A lone tryptophan sits in a surface loop of the glutaredoxin-3-like protein from Haliotis, beside a hydrophobic patch bordered by acidic side chains. This is the target site, and the binder is a 113-residue nanobody. All structures and effects on binding here are computed rather than measured, so they may be mistaken.

Target sequence: MAPGGLCGRTGSNSHRTGIIKAMFPRLKQLVKKATVMLFMKGQPDAPRCGFSKTTVAILGETGVKYDTFDILSDNEVRQGLKTFSNWPTYPQLYVNGELIGGLDIIKELKESGELESTLKGDN

Starting nanobody: EVQLVESGGGVVQPGGSLRLSCVASRIDISGRITAWYRQTPGNQRDWLATIWSETNIRYADSVKGRFTVSRDNAKNTVYLQMNSLRPEDTALYYCRDHQENYWGQGTLVTVSS

Folding the sequences together gives this model.
Amino acid sequence: MAPGGLCGRTGSNSHRTGIIKAMFPRLKQLVKKATVMLFMKGQPDAPRCGFSKTTVAILGETGVKYDTFDILSDNEVRQGLKTFSNWPTYPQLYVNGELIGGLDIIKELKESGELESTLKGDN
Amino acid sequence: EVQLVESGGGVVQPGGSLRLSCVASRIDISGRITAWYRQTPGNQRDWLATIWSETNIRYADSVKGRFTVSRDNAKNTVYLQMNSLRPEDTALYYCRDHQENYWGQGTLVTVSS
Repeated sequence: MAPGGLCGRTGSNSHRTGIIKAMFPRLKQLVKKATVMLFMKGQPDAPRCGFSKTTVAILGETGVKYDTFDILSDNEVRQGLKTFSNWPTYPQLYVNGELIGGLDIIKELKESGELESTLKGDN
Repeated sequence: EVQLVESGGGVVQPGGSLRLSCVASRIDISGRITAWYRQTPGNQRDWLATIWSETNIRYADSVKGRFTVSRDNAKNTVYLQMNSLRPEDTALYYCRDHQENYWGQGTLVTVSS
């Protein structure tokens, strides 16, 4: 089990009926709100999940500027992003509106020295 | 159920090449984040490369320049082309689908003279 609350567990899945697809225009804007956009449980200064806490720590080490969205504050976003990006867990990291992944991928990029260039959108 | 099946492993001399395949079933690999790992006995799996799209592929420093990932969406397959192989590349090689968190069974690569 991940450190801290119920990290990494999928919440109850709502139906994927038409209401989720109606969210897509909002979700497209939200993932592009900043160049580096992190969807997490809690806020950077008060993470609510060990996965989110670890992710914030790793991103902070890079010095790259990023913005966040607390998915505990908006269940429609929380459920909608799972379908939108085909990614069932949080945190979710986006760069230039494209999903990079969660903590596992972020750790791999850090260990390889590829994280900062990925965050800046360099290929 | 989702399955990933690796193949293409074998015995090769140092400096040689191998191409590994990861064939997916019951998922469409073309929208997925797929990664390659390897493992030696007694150690954790080492990350090698991840493909997000044909234009977004990242590699670990240990294999950069020698290994190349590609994807054939029509065959539902991700490849790992391994060139300039070294004895330290000897390992069991796995592919992983991040969205479903599925792992293949692995394919053994042995690099020895």

Numbering runs sequentially along each chain and follows no antibody scheme. In the starting model, binder Ile33, His98 and Gln99 gather around target Trp87, while binder Trp52 lies against target Ile100, Ile105 and Leu109. Along the acidic border, binder Tyr37 and Trp47 meet target Glu108, binder Arg58 and Lys64 pair with target Glu114, and binder Arg96 pairs with target Asp104. Each variant is made from the best design so far, the incumbent, and compared with it.

H98F is predicted to impair binding severely. The original histidine, in CDR3, rests against target Trp87 and Ile105. Phenylalanine keeps an aromatic ring but is larger and cannot form side-chain hydrogen bonds. The variant has no reliable placement on the target, so its contacts cannot be read, and the starting design stays.

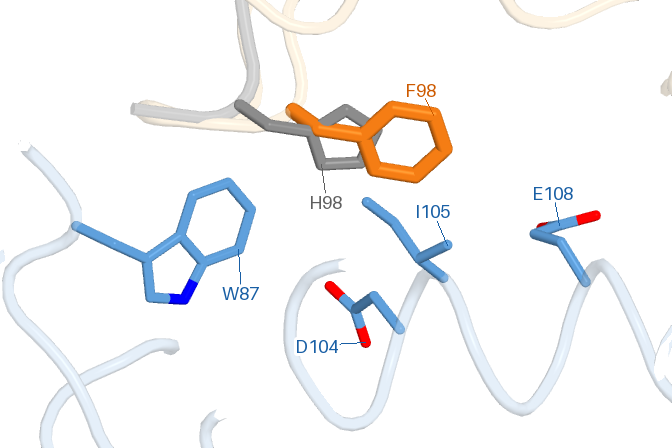
H98F, with the old side chain in gray, the new one in orange, and target Trp87, Asp104, Ile105 and Glu108 in blue. The close-ups each come from a single predicted structure, whose polar contacts are dashed; only those that persist from model to model count as bonds in the text.

With N56R, predicted binding is improved. The CDR2 asparagine only grazes target Ile100, whereas arginine lies against it and forms a salt bridge with target Glu98. A long aliphatic stem with a positive tip plausibly suits this strand, where hydrophobic and acidic residues sit close together. Nearby, binder Arg58 gains a hydrogen bond to the backbone of target Asn123, giving up its bond to Ser117 and its packing against Thr118. N56R is carried forward.

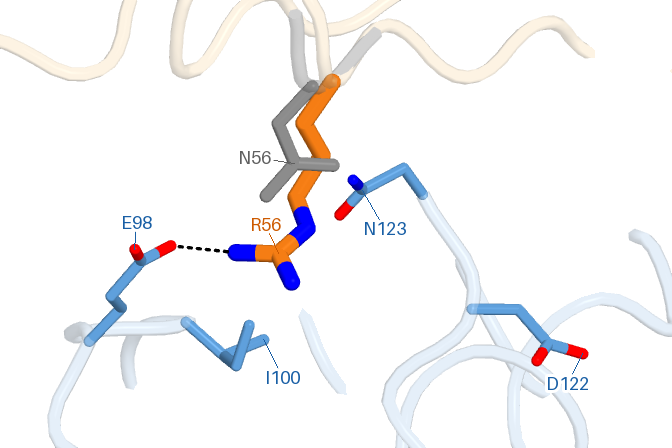
N56R beside target Glu98, Ile100, Asp122 and Asn123.

Q99F brings a large predicted loss. In the incumbent, this CDR3 glutamine leans on target Asn86 and Trp87. An aromatic ring can pair well with tryptophan, but here the model finds no dependable arrangement of the complex. The bulky, nonpolar ring may fit this loop poorly, and glutamine is retained.

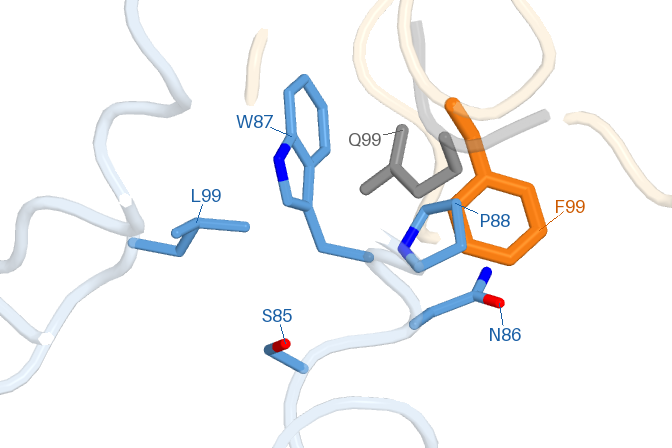
Q99F at the target loop from Ser85 to Pro88, with target Leu99 also drawn.

T55L, in CDR2, reduces predicted binding. Threonine and leucine alike make only glancing contact with target Asn123, so the contacts do not explain the loss. The change is dropped.

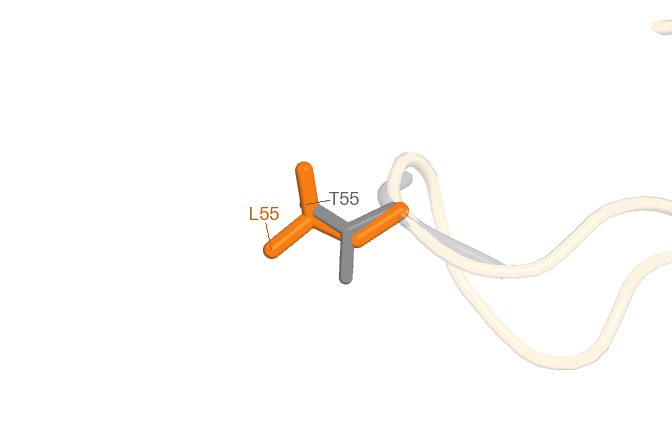
T55L, with no target residue near enough to draw.

For R58Y, predicted binding is sharply reduced. The CDR2 arginine forms a salt bridge with target Glu114, hydrogen bonds to the backbone of target Asp122 and Asn123, and lies along target Leu109. Tyrosine keeps only the Leu109 contact, and packing by binder Tyr37, Trp52 and Gln99 also thins. New hydrogen bonds from binder Thr50 and His98 to target Glu108 apparently cannot make up for this, and the arginine stays.

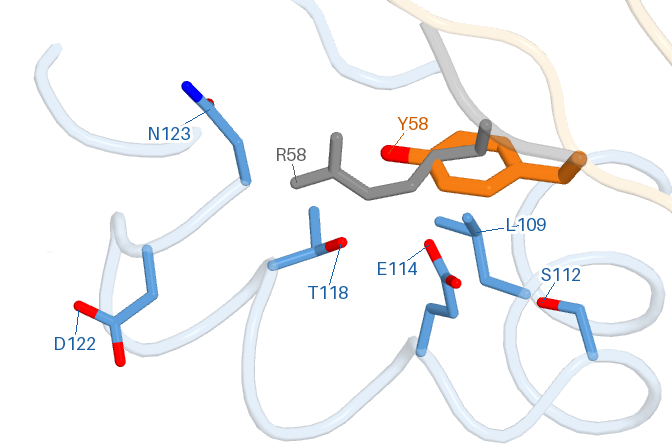
R58Y among target Leu109, Glu114, Thr118, Asp122 and Asn123.

W52N is predicted to impair binding greatly. This CDR2 tryptophan covers target Ile100, Ile105 and Leu109 while hydrogen bonding to the Ile100 backbone. Asparagine can donate a hydrogen bond too, but it probably offers too little nonpolar surface for the patch. No trustworthy binding geometry emerges, and the incumbent stands.

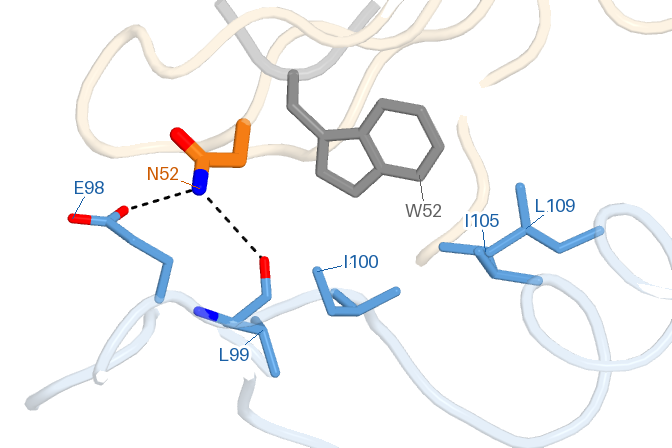
W52N facing target Glu98, Leu99, Ile100, Ile105 and Leu109.

R58L gives a large predicted loss and is discarded. Leucine still touches target Leu109 and Glu114, but it makes neither the salt bridge nor the backbone hydrogen bonds. Binder Thr50 and His98 again pick up bonds to target Glu108, while binder Ile33, Tyr37 and Trp52 shed some packing. Together with the tyrosine variant, this suggests that hydrophobic contact alone is not enough at position 58.

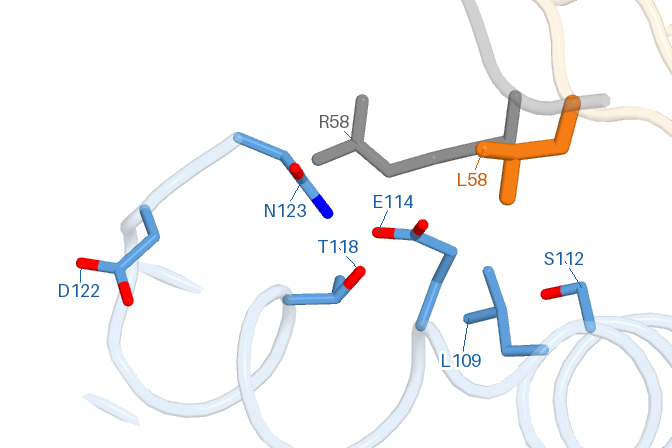
R58L with target Leu109, Ser112, Glu114, Thr118, Asp122 and Asn123.

After T55S, predicted binding is reduced. Serine keeps the hydroxyl and removes a methyl group, and like threonine it scarcely reaches target Asn123. Nothing in the contacts accounts for the difference. Threonine remains.

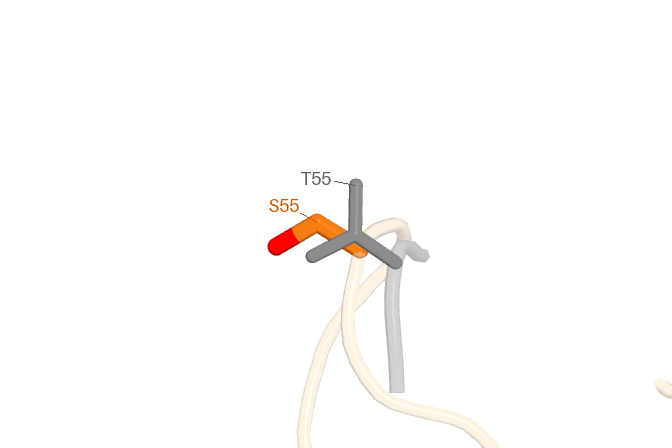
T55S, shown without target residues because none is close enough.

Y59P lowers predicted binding steeply. Both residues are marginal to the interface, with tyrosine brushing target Ser112 and proline brushing target Glu114. Their CDR2 neighbours shift, however: binder Trp52 comes off target Ile105 and Leu109, and binder Arg56 comes off target Ile100, although new contacts form with target Asn86, Glu98 and Leu99. Proline restricts the backbone and lacks an amide hydrogen, so it may distort the segment that presents these side chains. It is not kept.

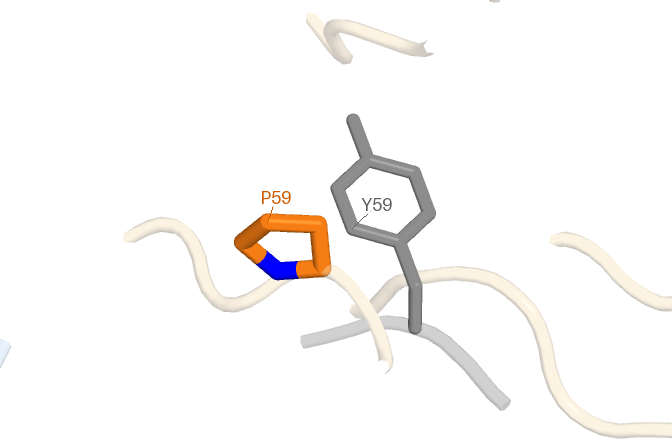
Y59P, with no target residue within drawing range.

Q99N yields a predicted gain. Where glutamine simply rests against target Asn86 and Trp87, asparagine hydrogen bonds to the Asn86 backbone and still contacts Trp87. Shortening the side chain by one methylene seems to put the amide at a better distance from the loop. The incumbent now carries N56R and Q99N.

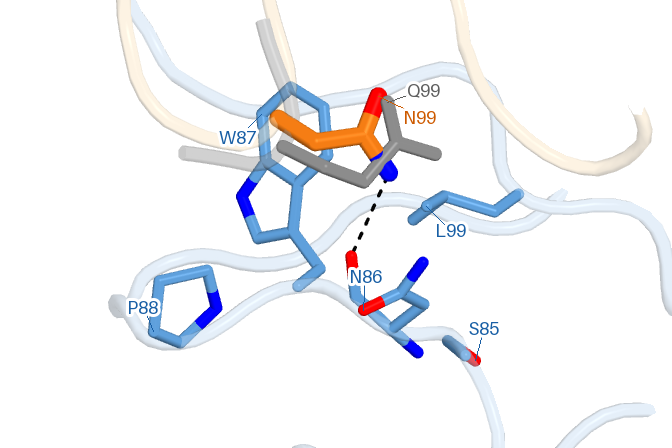
Q99N next to target Ser85, Asn86, Trp87, Pro88 and Leu99.

Y59T leaves predicted binding essentially unchanged. In this background, tyrosine and threonine each only skim target Glu114. The aromatic ring therefore looks dispensable, which supports reading the proline result as a backbone effect. The incumbent keeps its tyrosine.

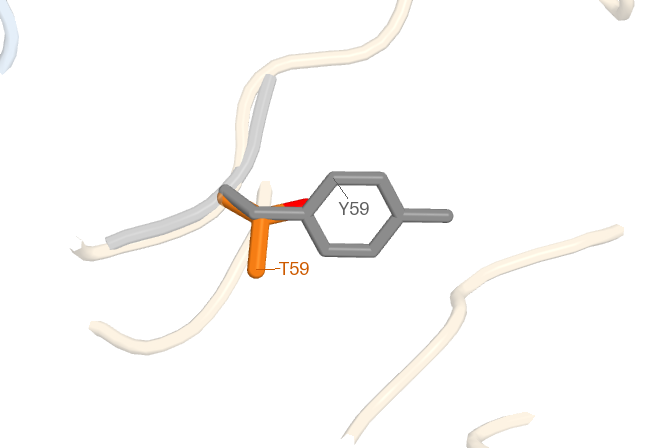
Y59T, with the target too distant to be drawn.

H98F, now made alongside N56R and Q99N, is predicted to impair binding. This time the contacts can be read: phenylalanine keeps histidine's packing against target Trp87 and Ile105 and adds target Asp104. Binder Glu100 also reaches target Pro88, but binder Arg58 loses its contact with target Leu109 and a hydrogen bond to target Thr118. Those losses, or a nonpolar ring next to a carboxylate, could be the cost. Histidine stays.

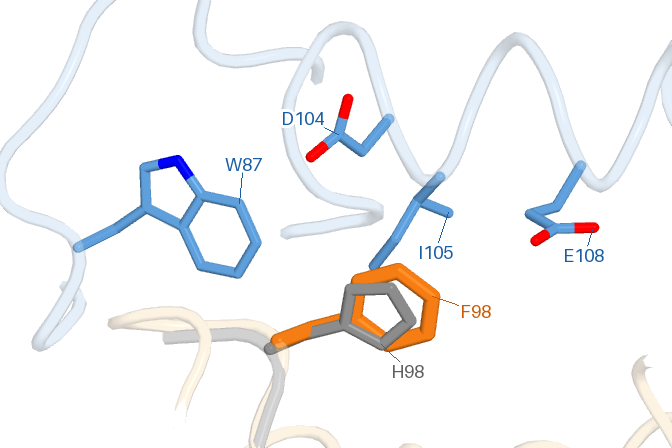
H98F in the later background, near target Trp87, Asp104, Ile105 and Glu108.

With W52A, the predicted loss is large. Alanine removes the whole indole, which spans the target's hydrophobic patch and bonds to the backbone of target Ile100. The nanobody can no longer be placed with confidence, presumably because a methyl group can do neither job. The variant is set aside.

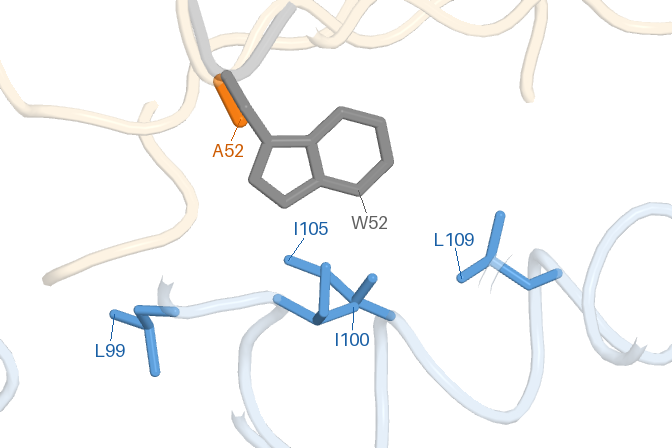
W52A laid onto the earlier design's pose, with target Leu99, Ile100, Ile105 and Leu109.

W52V strongly reduces predicted binding, and its position on the target is likewise uncertain. Valine is hydrophobic, but it is much shorter than tryptophan and has no side-chain donor for the target Ile100 backbone. Asparagine, alanine and valine together point to a need for the indole's breadth, perhaps combined with its hydrogen bond. Binder Trp52 is retained.

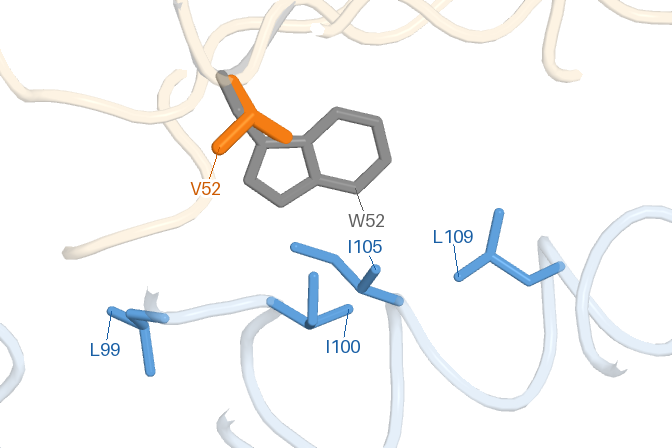
W52V overlaid on the earlier design's pose, beside target Leu99, Ile100, Ile105 and Leu109.

T50N and R58K, made together in CDR2, are predicted to improve binding. Binder Thr50 hardly reaches target Glu108, whereas asparagine hydrogen bonds to it. Lysine preserves arginine's salt bridge with target Glu114, its packing against Leu109 and its bond to the Asn123 backbone, but drops the bonds to target Thr118 and Asp122.

Elsewhere, binder Trp47 gains a hydrogen bond to target Glu108 as binder Tyr37 loses its packing there. Binder Glu100 meets target Pro88, and binder Asp61 no longer sits close to the like charge of target Glu114. Better polar partnering of these target glutamates is a plausible reason for the gain, though neither change can be credited alone. Both enter the incumbent.

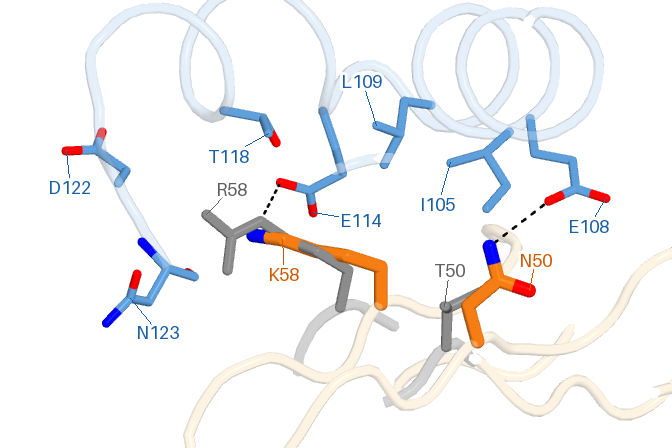
T50N and R58K, with target residues including Glu108, Leu109, Glu114 and Asn123.

T55H makes no appreciable difference to predicted binding. The imidazole, like the threonine it replaces, stays at the fringe of target Asn123 and adds no firm contact. The incumbent holds.

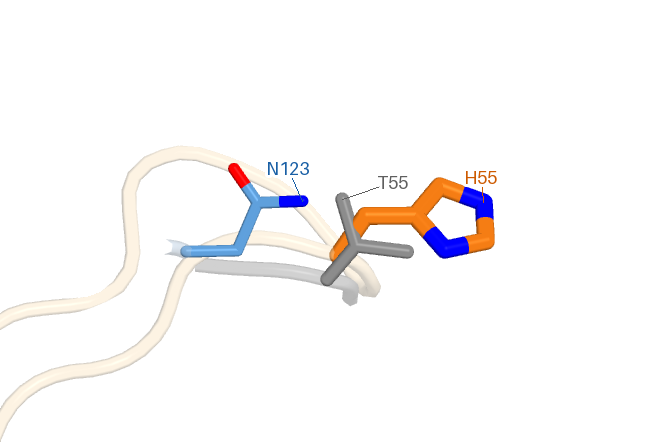
T55H near target Asn123.

With T55D, predicted binding is about the same. A passing contact with target Asn123 becomes a hydrogen bond, but it comes from the binder's backbone and does not use the new carboxylate. A bond to the target's terminal residue, which may be mobile, is perhaps worth little. The change is not adopted.

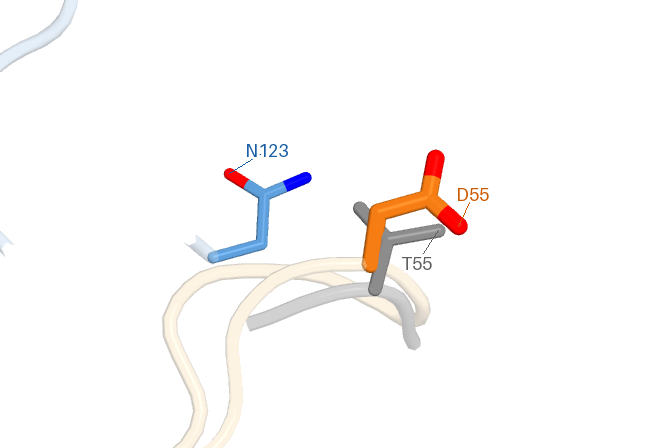
T55D alongside target Asn123.

N50V results in a predicted loss. Valine cannot reproduce asparagine's hydrogen bond to target Glu108 and finds no lasting contact of its own. Binder Trp47 also loses its bond to Glu108, and binder Trp52 and Arg56 lose packing against target Ile105 and Ile100, respectively. Contacts gained by binder Tyr37, Thr55 and Lys58 do not appear to compensate. Since Lys58 is present in both designs, the comparison supports a role for Asn50 itself, which stays.

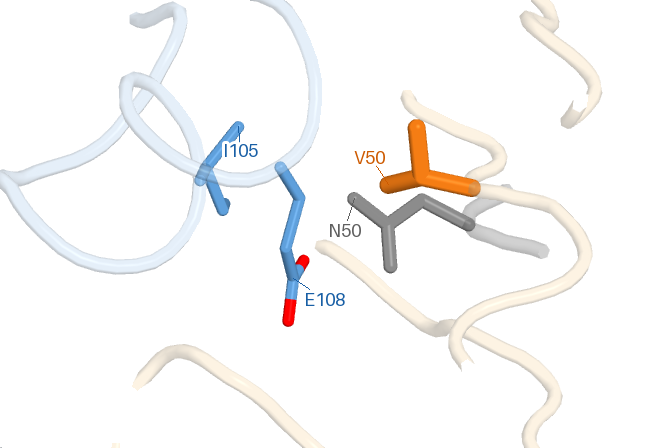
N50V opposite target Ile105 and Glu108.

The best design overall carries T50N, N56R, R58K and Q99N. Its predicted binding is greatly improved over the start, and its interface is modelled with confidence.

Final nanobody: EVQLVESGGGVVQPGGSLRLSCVASRIDISGRITAWYRQTPGNQRDWLANIWSETRIKYADSVKGRFTVSRDNAKNTVYLQMNSLRPEDTALYYCRDHNENYWGQGTLVTVSS

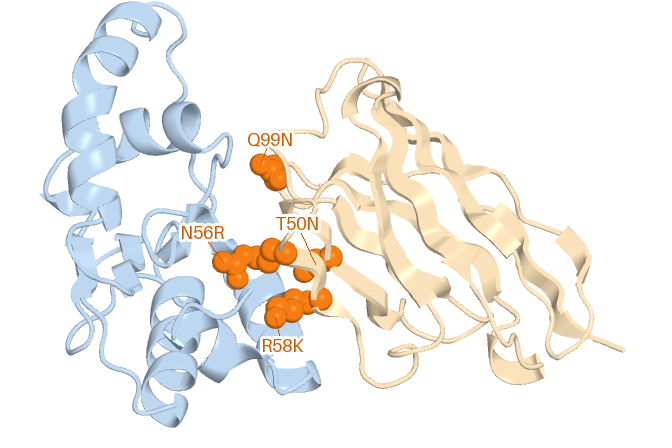
The whole final complex, with the target in pale blue, the binder in pale orange and the side chains that differ from the start as orange spheres.

Against this target, the predictions favor a broad aromatic side chain over the hydrophobic patch, surrounded by positive charges and hydrogen-bond donors. Binder Trp52 fills that central role on target Ile100, Ile105 and Leu109. Beside it, long cationic side chains can both pack and pair: arginine at binder position 56 reaches target Glu98, and lysine or arginine at 58 reaches target Glu114. Target Glu108 is best served by donors, with binder Asn50 joining Tyr37, Trp47 and His98 in the final model.

Around target Trp87, the predictions prefer compact polar residues that can still pack, namely histidine at binder position 98 and asparagine at 99. Binder Ile33 also lies against Trp87, and binder Lys64 and Arg96 form salt bridges with target Glu114 and Asp104, though no variant tests these positions.

The predictions argue against shrinking binder Trp52, removing the positive charge at 58, or placing valine at 50, proline at 59 or phenylalanine at 98 or 99. The periphery offers little: threonine is tolerated at binder position 59, as are histidine and aspartate at 55, but none brings a predicted gain, and leucine and serine at 55 each bring a predicted loss.